# Fitting a Two-Helix Binder to a Greasy, Charge-Studded Helical Face

The site examined here poses a mixed chemical problem. Nonpolar side chains on the target (Leu17, Ile21, Leu95, Met96, Leu99) invite a greasy partner, but they sit among lysines (Lys20, Lys92, Lys107) and acids (Glu23, Glu100). A binder must cover the first group without mishandling the second. The target is a metallopeptidase family protein from a Christensenellaceae bacterium, and the chain shown may be one domain of it. Its His93-Glu94-Leu95-Met96-His97 stretch matches the classic zinc-binding motif of such enzymes.

Target sequence: MNIDCFVSTVENLCQKLPDKIFEGLNLGIGISEEIKLHPKTKKHKAPLYIFGEYRYGIHTGCGILLYYGSFINAYPGISEELLKKKIEETLKHELMHHLETQAGERKLAIADAMRLKGYCDT

The binder is a 70-residue miniprotein whose helix 1 and helix 2 are joined by a short loop.

Starting binder sequence: GFVRLDVDGAIFEFETREEAEAMAKLAREARAFFRSVNPDEEYVRRQLVRWLAVLARRAGVRVYGDELDQ

Predicted starting complex, target first:
């Protein structure tokens, strides 16, 4: 799978998801040609690939990065169909981190409101 | 009054039927997404309700129920 097909695969997967899932993901979904290795790879006989990551910063915002180089090097000889499934699994995993982060921010806000005593009357 | 939507024990109160139907559609689509990540029904239900509650409160929609985050 070349990078153009990888990009198209990611775009098609995103089009099948509700737009609200991407709310607050202001840095979007980026694709890097980098082969990303886990910091512990040098301590192991086989490479420990990183396929994607969810990034956030107080001043930079929230984004997802997918490592095309890691996919291609981790799965030599894989069928295009199976590779698309791996891409889908990775993308959904990173999107889940985004949604959990949003829910966690609301959880902290609710806890603060409960401590103020006038807010949690149910 | 208002239109009530029950999503797994969380009650959402909308001013219009159109708003309630839009949330119901989103809930179905998001549930499918959460299941595709983790098929554990308890996980799916909890994450869906928590996330929908965040969206509703940002839009000024009243929401309550036992399934809301502690």
């Amino acid at each position: 799978m070349n990078i153009d097909c990888f990009v198209s695969t990611v775009e098609n997967l995103c089009q099948k998801l509700p737009d609200k899932i991407f709310e607050g993901l202001n840095l979007g979904i980026g694709i890097s040609e980098e082969i990303k290795l886990h910091p512990k790879t040098k301590k192991h006989k086989a490479p420990l690939y990183i396929f994607g990551e969810y990034r956030y910063g107080i001043h930079t915002g929230c984004g997802i990065l997918l490592y095309y180089g890691s996919f291609i090097n981790a799965y030599p000889g894989i069928s295009e169909e199976l590779l698309k499934k791996k891409i889908e699994e990775t993308l959904k995993h990173e999107l889940m981190h985004h949604l959990e982060t949003q829910a966690g921010e609301r959880k902290l806000a609710i806890a603060d409101a409960m401590r103020l005593k006038g807010y949690c009357d149910t | 009054g208002f239109v009530r939507l029950d999503v797994d024990g969380a009650i959402f109160e909308f001013e219009t039927r159109e708003e309630a139907e839009a949330m119901a559609k989103l809930a179905r689509e998001a549930r499918a997404f959460f299941r595709s990540v983790n098929p554990d029904e308890e996980y799916v239900r909890r994450q869906l309700v928590r996330w929908l509650a965040v969206l509703a409160r940002r839009a000024g929609v009243r929401v309550y129920g036992d399934e809301l985050d502690q």

All structures and all verdicts on binding below were computed; none was measured in a laboratory. The starting design had no reliably predicted placement on the target. Mutations were carried forward only when a design ranked above the current lead.

## The middle of helix 1 and the C-terminal tail

The first design combined F33W, in helix 1, with D69F, in the tail. The takeaway for the pair was that predicted binding deteriorated, and the lead stayed as it was. Neither the old nor the new side chains had a dependable position against the target, so the contacts cannot explain the drop.

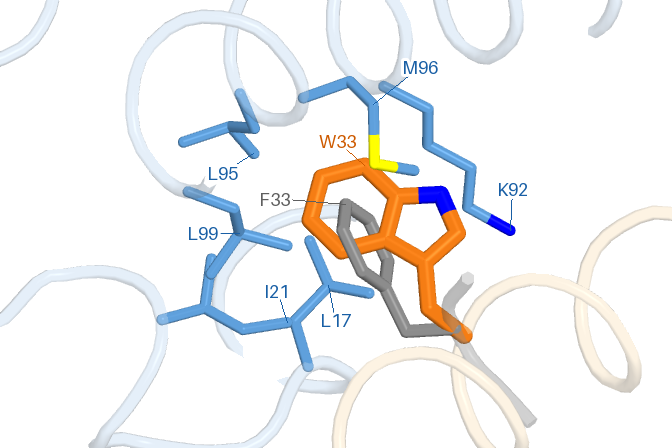
F33W in close-up, with the old side chain gray, the new one orange and target residues Leu17, Ile21, Lys92, Leu95, Met96 and Leu99 blue. Only one of the repeated predictions is pictured each time, with dashes for its possible hydrogen bonds; the text follows the consensus of the predictions, so the two can differ.

The next design carried F34E, in helix 1, and Q47E, in helix 2. Grafting them onto the current lead loosened its predicted grip on the target, and both were dropped. Again no trustworthy pose existed before or after. Replacing an aromatic ring with a charge may have cost nonpolar surface, but Q47E came along with it.

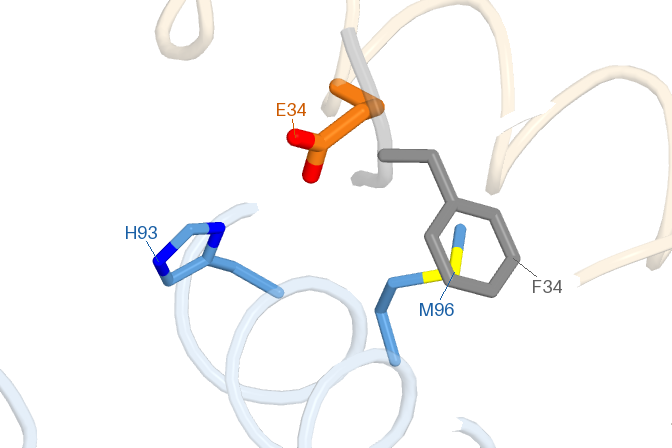
F34E in close-up, the old binder laid onto the new pose, with target residues His93 and Met96.

V37A then shortened a helix 1 side chain on its own. Swapping it in left a weaker binder by prediction, so Val37 was kept. The smaller alanine offers less nonpolar surface, a plausible reason, though there was no settled interface to confirm it.

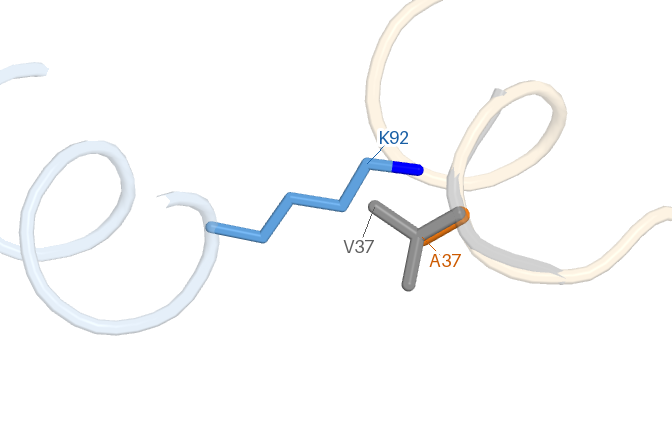
V37A in close-up, the old binder laid onto the new pose, with target residue Lys92.

D69Q returned to the tail, trading a charge for a neutral polar group. With it introduced, predicted binding held about steady, and the lead was retained. No reliable contact was seen for either residue.

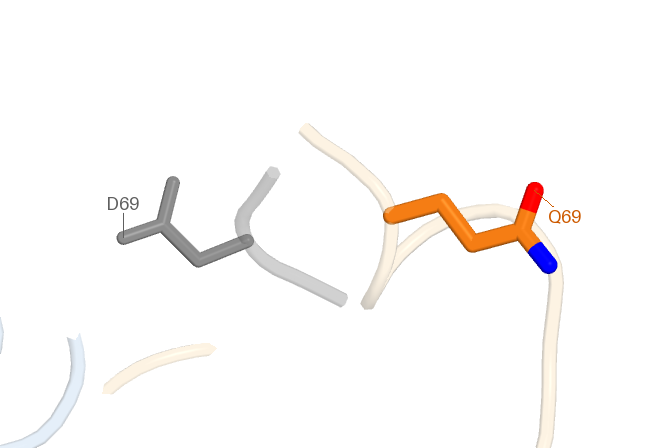
D69Q in close-up, the old binder laid onto the new pose, with no target residue close enough to be drawn.

## Positions 30, 47 and 69

This design joined A30V in helix 1, Q47L in helix 2 and D69S in the tail. Predicted binding after the three mutations was improved, tentatively but by a large margin, and the design became the current lead. A defined interface now appeared: the binder's Val30 lay against the target's Ile21, and its Leu47 against Met96 and Glu100. Ser69 made no lasting contact. The added nonpolar surface probably helped, but the three mutations were not separated.

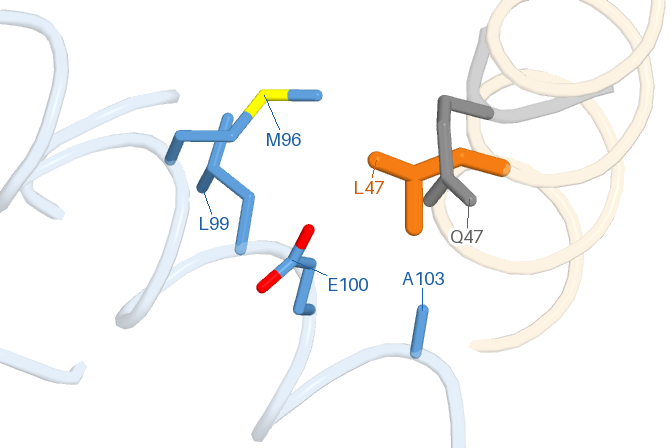
Q47L in close-up, with target residues Met96, Leu99, Glu100 and Ala103.

L47D and W51Q both altered helix 2. The modelled outcome was a strongly destabilized complex, and the lead stood. Leu47 had covered Met96 and Glu100, while Trp51 had covered Lys20 and Leu99; with the replacements, the dependable pose vanished. Two nonpolar contacts gave way to polar groups, and Asp47 would also bring negative charge toward Glu100, a likely but shared cause.

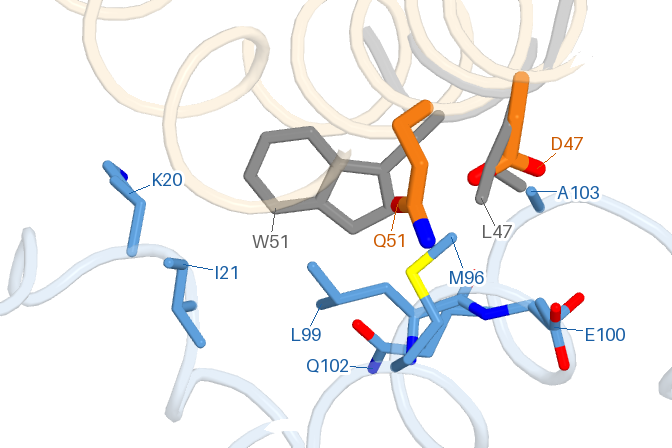
W51Q and L47D in close-up, the variant laid onto the earlier design's pose, with target residues Lys20, Ile21, Met96, Leu99, Glu100, Gln102 and Ala103.

L26I in helix 1 was next combined with L47E and V54T in helix 2. The takeaway was that predicted binding deteriorated severely, and none was kept. Leu26 had rested on Lys20, Leu47 on Met96 and Glu100, and Val54 had only grazed Gln102 and Ala103. The trusted pose was lost again. An acid facing Glu100 is the simplest suspect, though not an isolated one.

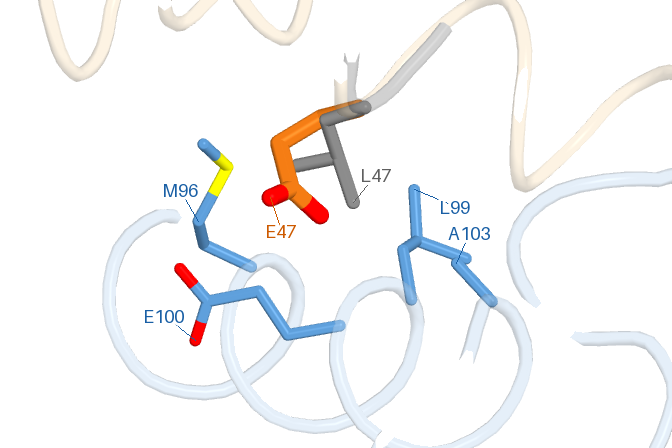
L47E in close-up, the variant laid onto the earlier design's pose, with target residues Met96, Leu99, Glu100 and Ala103.

## The early turns of helix 1 and the loop

L26E was made alone. Grafting it onto the current lead loosened its predicted grip, so Leu26 remained. Glu26 still lay against the target's Lys20, as leucine had, and Val30 gained contact with Pro18. Opposite charges might have been expected to help here, yet no salt bridge formed, and the contacts do not account for the loss.

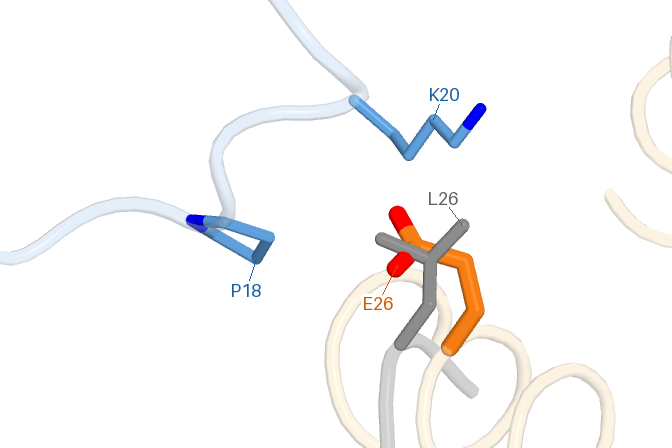
L26E in close-up, with target residues Pro18 and Lys20.

K25E reversed a charge one residue earlier. Swapping it in left a binder predicted to be about equally good, and it was not carried forward. Neither side chain held a steady contact. Elsewhere, the binder's Asp40 formed a salt bridge with Lys107, and Tyr43 touched Glu105 and Lys107, without a predicted gain overall.

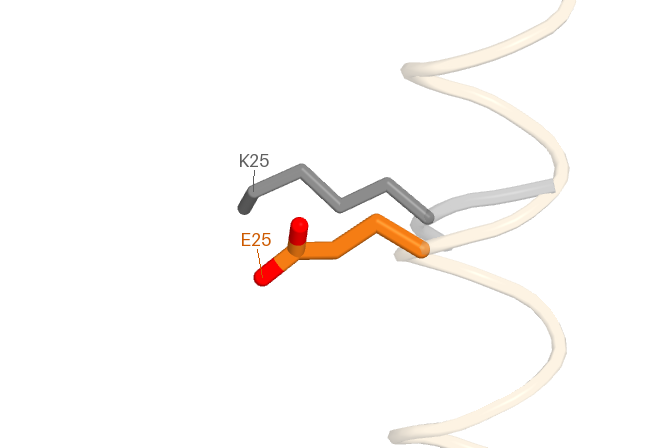
K25E in close-up, with no target residue close enough to be drawn.

M23F in helix 1 was paired with P39G in the interhelical loop. With both introduced, the model showed tighter binding, and the design became the current lead. Neither position touched the target steadily before or after. Trp51 gained a hydrogen bond to Gln102, but how the mutations led to that, or which one mattered, is unresolved.

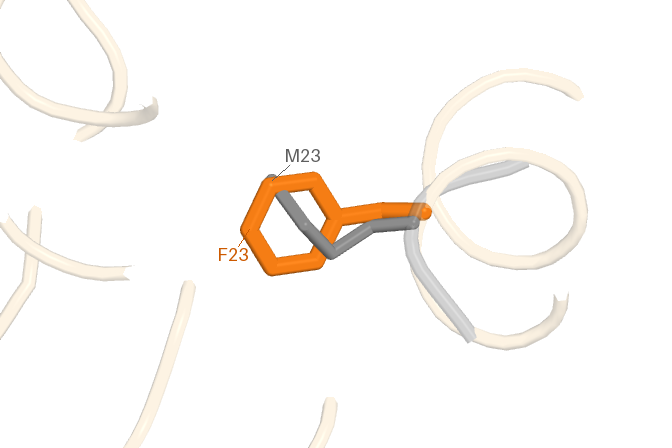
M23F in close-up, the old binder laid onto the new pose, with no target residue close enough to be drawn.

## Positions 29, 33 and 47

E29A in helix 1 was tested with L47F in helix 2. Predicted binding was reduced, tentatively but by a wide margin, and the lead did not change. Ala29 kept Glu29's contact with Pro18. Phe47 spread from Met96 and Glu100 to Leu99, Ala103 and Glu105 as well, and Trp51 reached Ala103, but Phe33 lost Leu95 and Met96. The larger ring may have upset neighboring contacts, although E29A was also present.

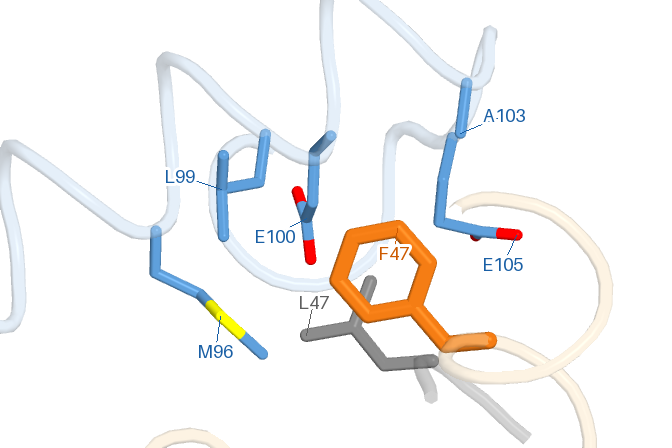
L47F in close-up, with target residues Met96, Leu99, Glu100, Ala103 and Glu105.

F33R in helix 1 came with R50G in helix 2 and Q70E at the tail. The modelled outcome was a strongly destabilized complex, and all three were discarded. Phe33 had covered Leu17, Ile21, Lys92, Leu95, Met96 and Leu99. Arg50 had sat near the like-charged Lys107, which Gln70 grazed. No reliable pose survived. Putting a positive charge where a ring had met both greasy residues and Lys92 is a probable contributor.

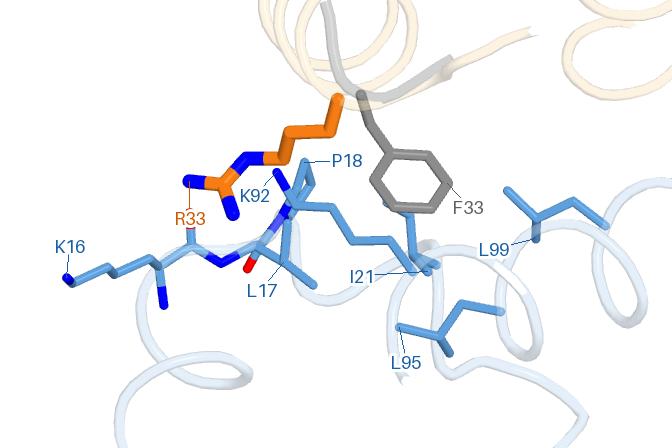
F33R in close-up, the variant laid onto the earlier design's pose, with target residues Lys16, Leu17, Pro18, Ile21, Lys92, Leu95 and Leu99.

## Positions 34, 29 and 58

F34M was a single change in helix 1. The takeaway was that predicted binding improved, making this the current lead. Met34 touched the same Met96 and Leu99 as Phe34 had. Arg58 gained a hydrogen bond to Gln102, while Trp51 lost its own. Methionine's slimmer, flexible chain may suit this spot better than a ring while staying nonpolar.

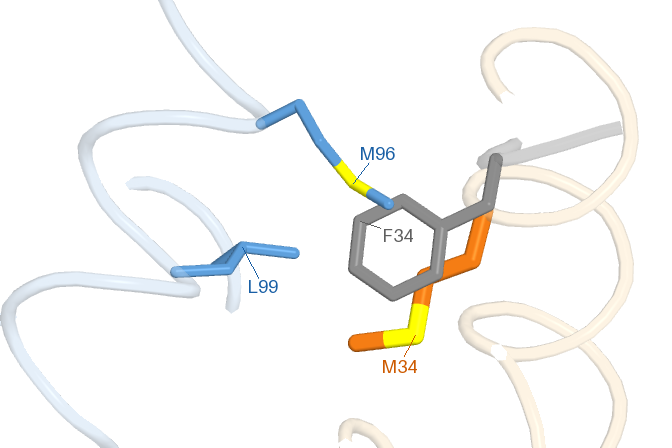
F34M in close-up, with target residues Met96 and Leu99.

E29P was also made alone. Grafting it onto the current lead loosened its predicted grip, and Glu29 was kept. Pro29 still met Pro18, and Trp51 regained its hydrogen bond to Gln102, but Leu55 lost Lys20 and Arg58 lost Gln102. Proline generally fits poorly within a helix, which may explain the decline.

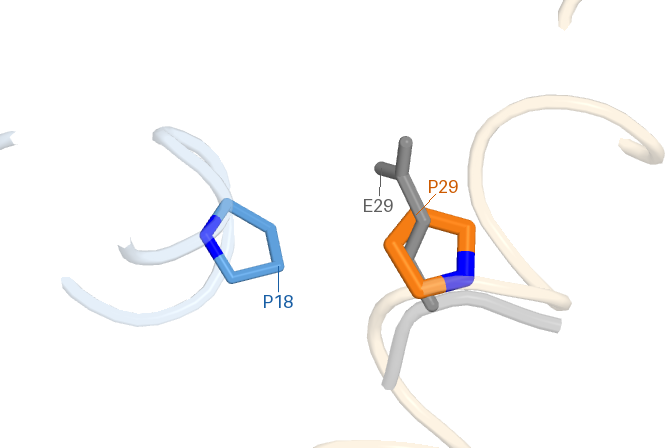
E29P in close-up, with target residue Pro18.

M34W in helix 1 was joined by R46Y and R58Q in helix 2. Swapping them in left a binder predicted to be far weaker, so the lead held. Trp34 kept Met96 and Leu99. Tyr46 grazed Glu105 where Arg46 had grazed Lys107, and Gln58 lost the hydrogen bond to Gln102. Val30 also left Pro18, and Leu55 left Lys20. Tryptophan's bulk may have been a burden, but the changes cannot be separated.

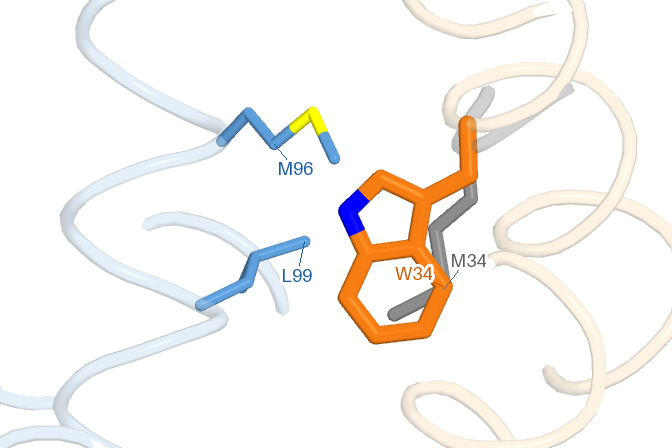
M34W in close-up, with target residues Met96 and Leu99.

## The end of helix 1 and its partners in helix 2

F33Y, S36D and V37Y changed helix 1 together. With them introduced, the model showed much looser binding, and none was retained. Tyr33 kept only Leu17 and Lys92, with its backbone hydrogen-bonded to Lys92. Asp36 merely grazed Lys92, to which Ser36 had hydrogen-bonded. Tyr37 retained Val37's contacts with Lys92, His93 and Met96, adding Leu108 and a hydrogen bond to His93. Asp40 paired with Lys107, Tyr43 touched Lys107 and Leu47 reached Leu99, while Leu55 lost Lys20. The shrunken nonpolar contact at 33 may have outweighed these gains.

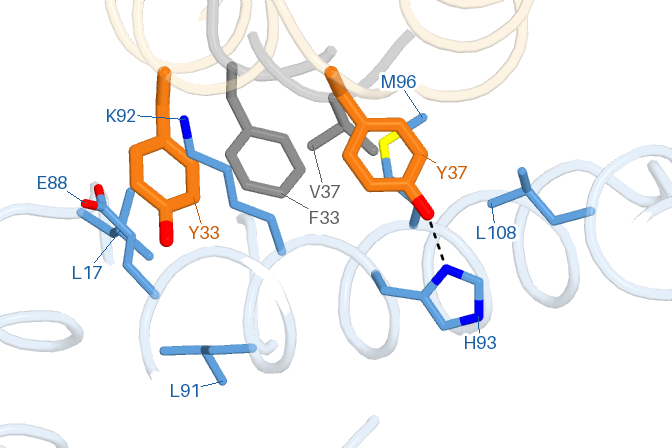
F33Y and V37Y in close-up, with target residues Leu17, Glu88, Leu91, Lys92, His93, Met96 and Leu108.

F33K in helix 1 accompanied R46P in helix 2. Predicted binding was reduced, tentatively but heavily, and the lead stayed. Lys33 kept only Leu17 and sat near the like-charged Lys92. Pro46 lost Arg46's slight touch on Lys107, and Val30 lost Pro18. Charge repulsion at 33 is a reasonable partial explanation.

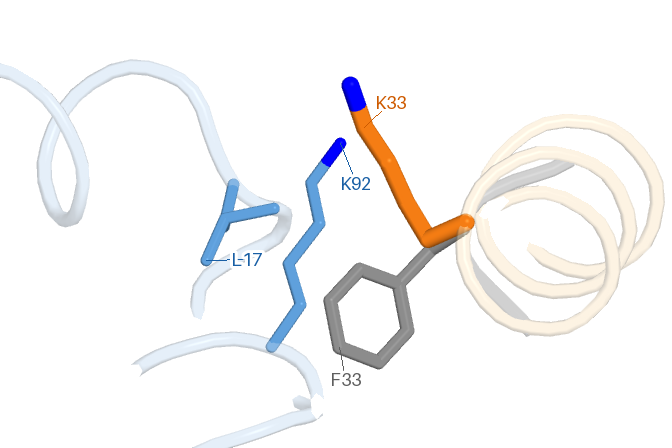
F33K in close-up, the old binder laid onto the new pose, with target residues Leu17 and Lys92.

V30N and F33L in helix 1 were combined with L55K in helix 2. The modelled outcome was a strongly destabilized complex, and the lead was unchanged. Asn30 kept Ile21 but lost Pro18; Leu33 kept only Ile21 and Lys92. Lys55 exchanged contact with Lys20 for a salt bridge to Glu23. Val37 reached Leu108, Asp40 paired with Lys107 and Tyr43 touched Glu105, but the hydrogen bonds from Ser36 to Lys92 and Arg58 to Gln102 disappeared. Reduced nonpolar cover may have contributed.

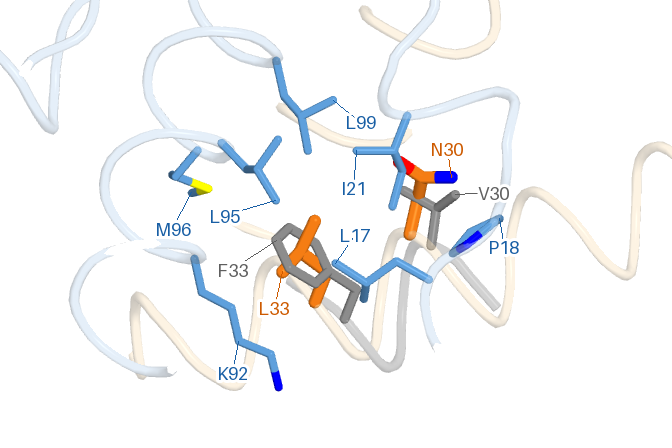
F33L and V30N in close-up, with target residues Leu17, Pro18, Ile21, Lys92, Leu95, Met96 and Leu99.

## The final complex

The best design overall was therefore the one reached with F34M. It also carried M23F, A30V, P39G, Q47L and D69S, and ranked far above the start by prediction.

Final binder sequence: GFVRLDVDGAIFEFETREEAEAFAKLAREVRAFMRSVNGDEEYVRRLLVRWLAVLARRAGVRVYGDELSQ

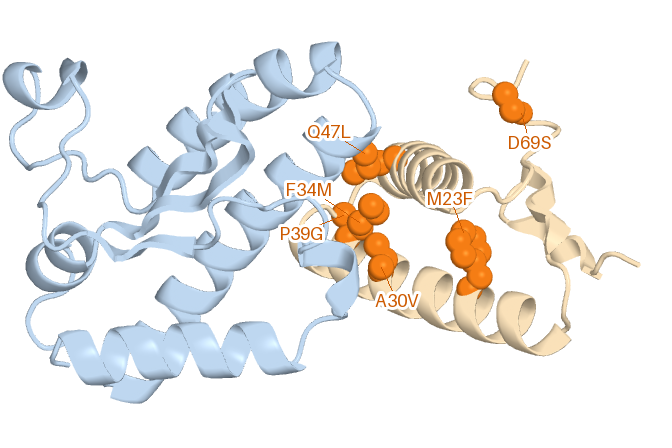
The whole final complex, with the target pale blue, the binder pale orange and side chains that differ from the start shown as orange spheres.

## What this target wants from a binder

The predictions favor a nonpolar core built from both helices. Phenylalanine at 33 is its broadest contact; tryptophan, arginine, tyrosine, lysine and leucine all ranked lower there, though always alongside other mutations. Position 34 favors a nonpolar, slender side chain: methionine surpassed phenylalanine in a clean comparison, whereas glutamate and tryptophan fell short in combinations.

At 47, leucine is favored against Met96 and Glu100. Acids look unwise there, and phenylalanine brought no benefit, but no variant isolated this position. Valine at 30 and 37, leucine at 26 and 55, and tryptophan at 51 complete the nonpolar cover. Of these, only the losses from V37A and L26E were seen in single changes, the former without a reliable pose.

Polar groups seem best at the edges, where Ser36 meets Lys92, Tyr43 meets Glu100 and Arg58 meets Gln102. Proline at 29 is best avoided. New polar contacts are no guarantee: the Asp40–Lys107 salt bridge appeared in designs that did no better than the lead. Whether any of these designs truly binds remains unknown.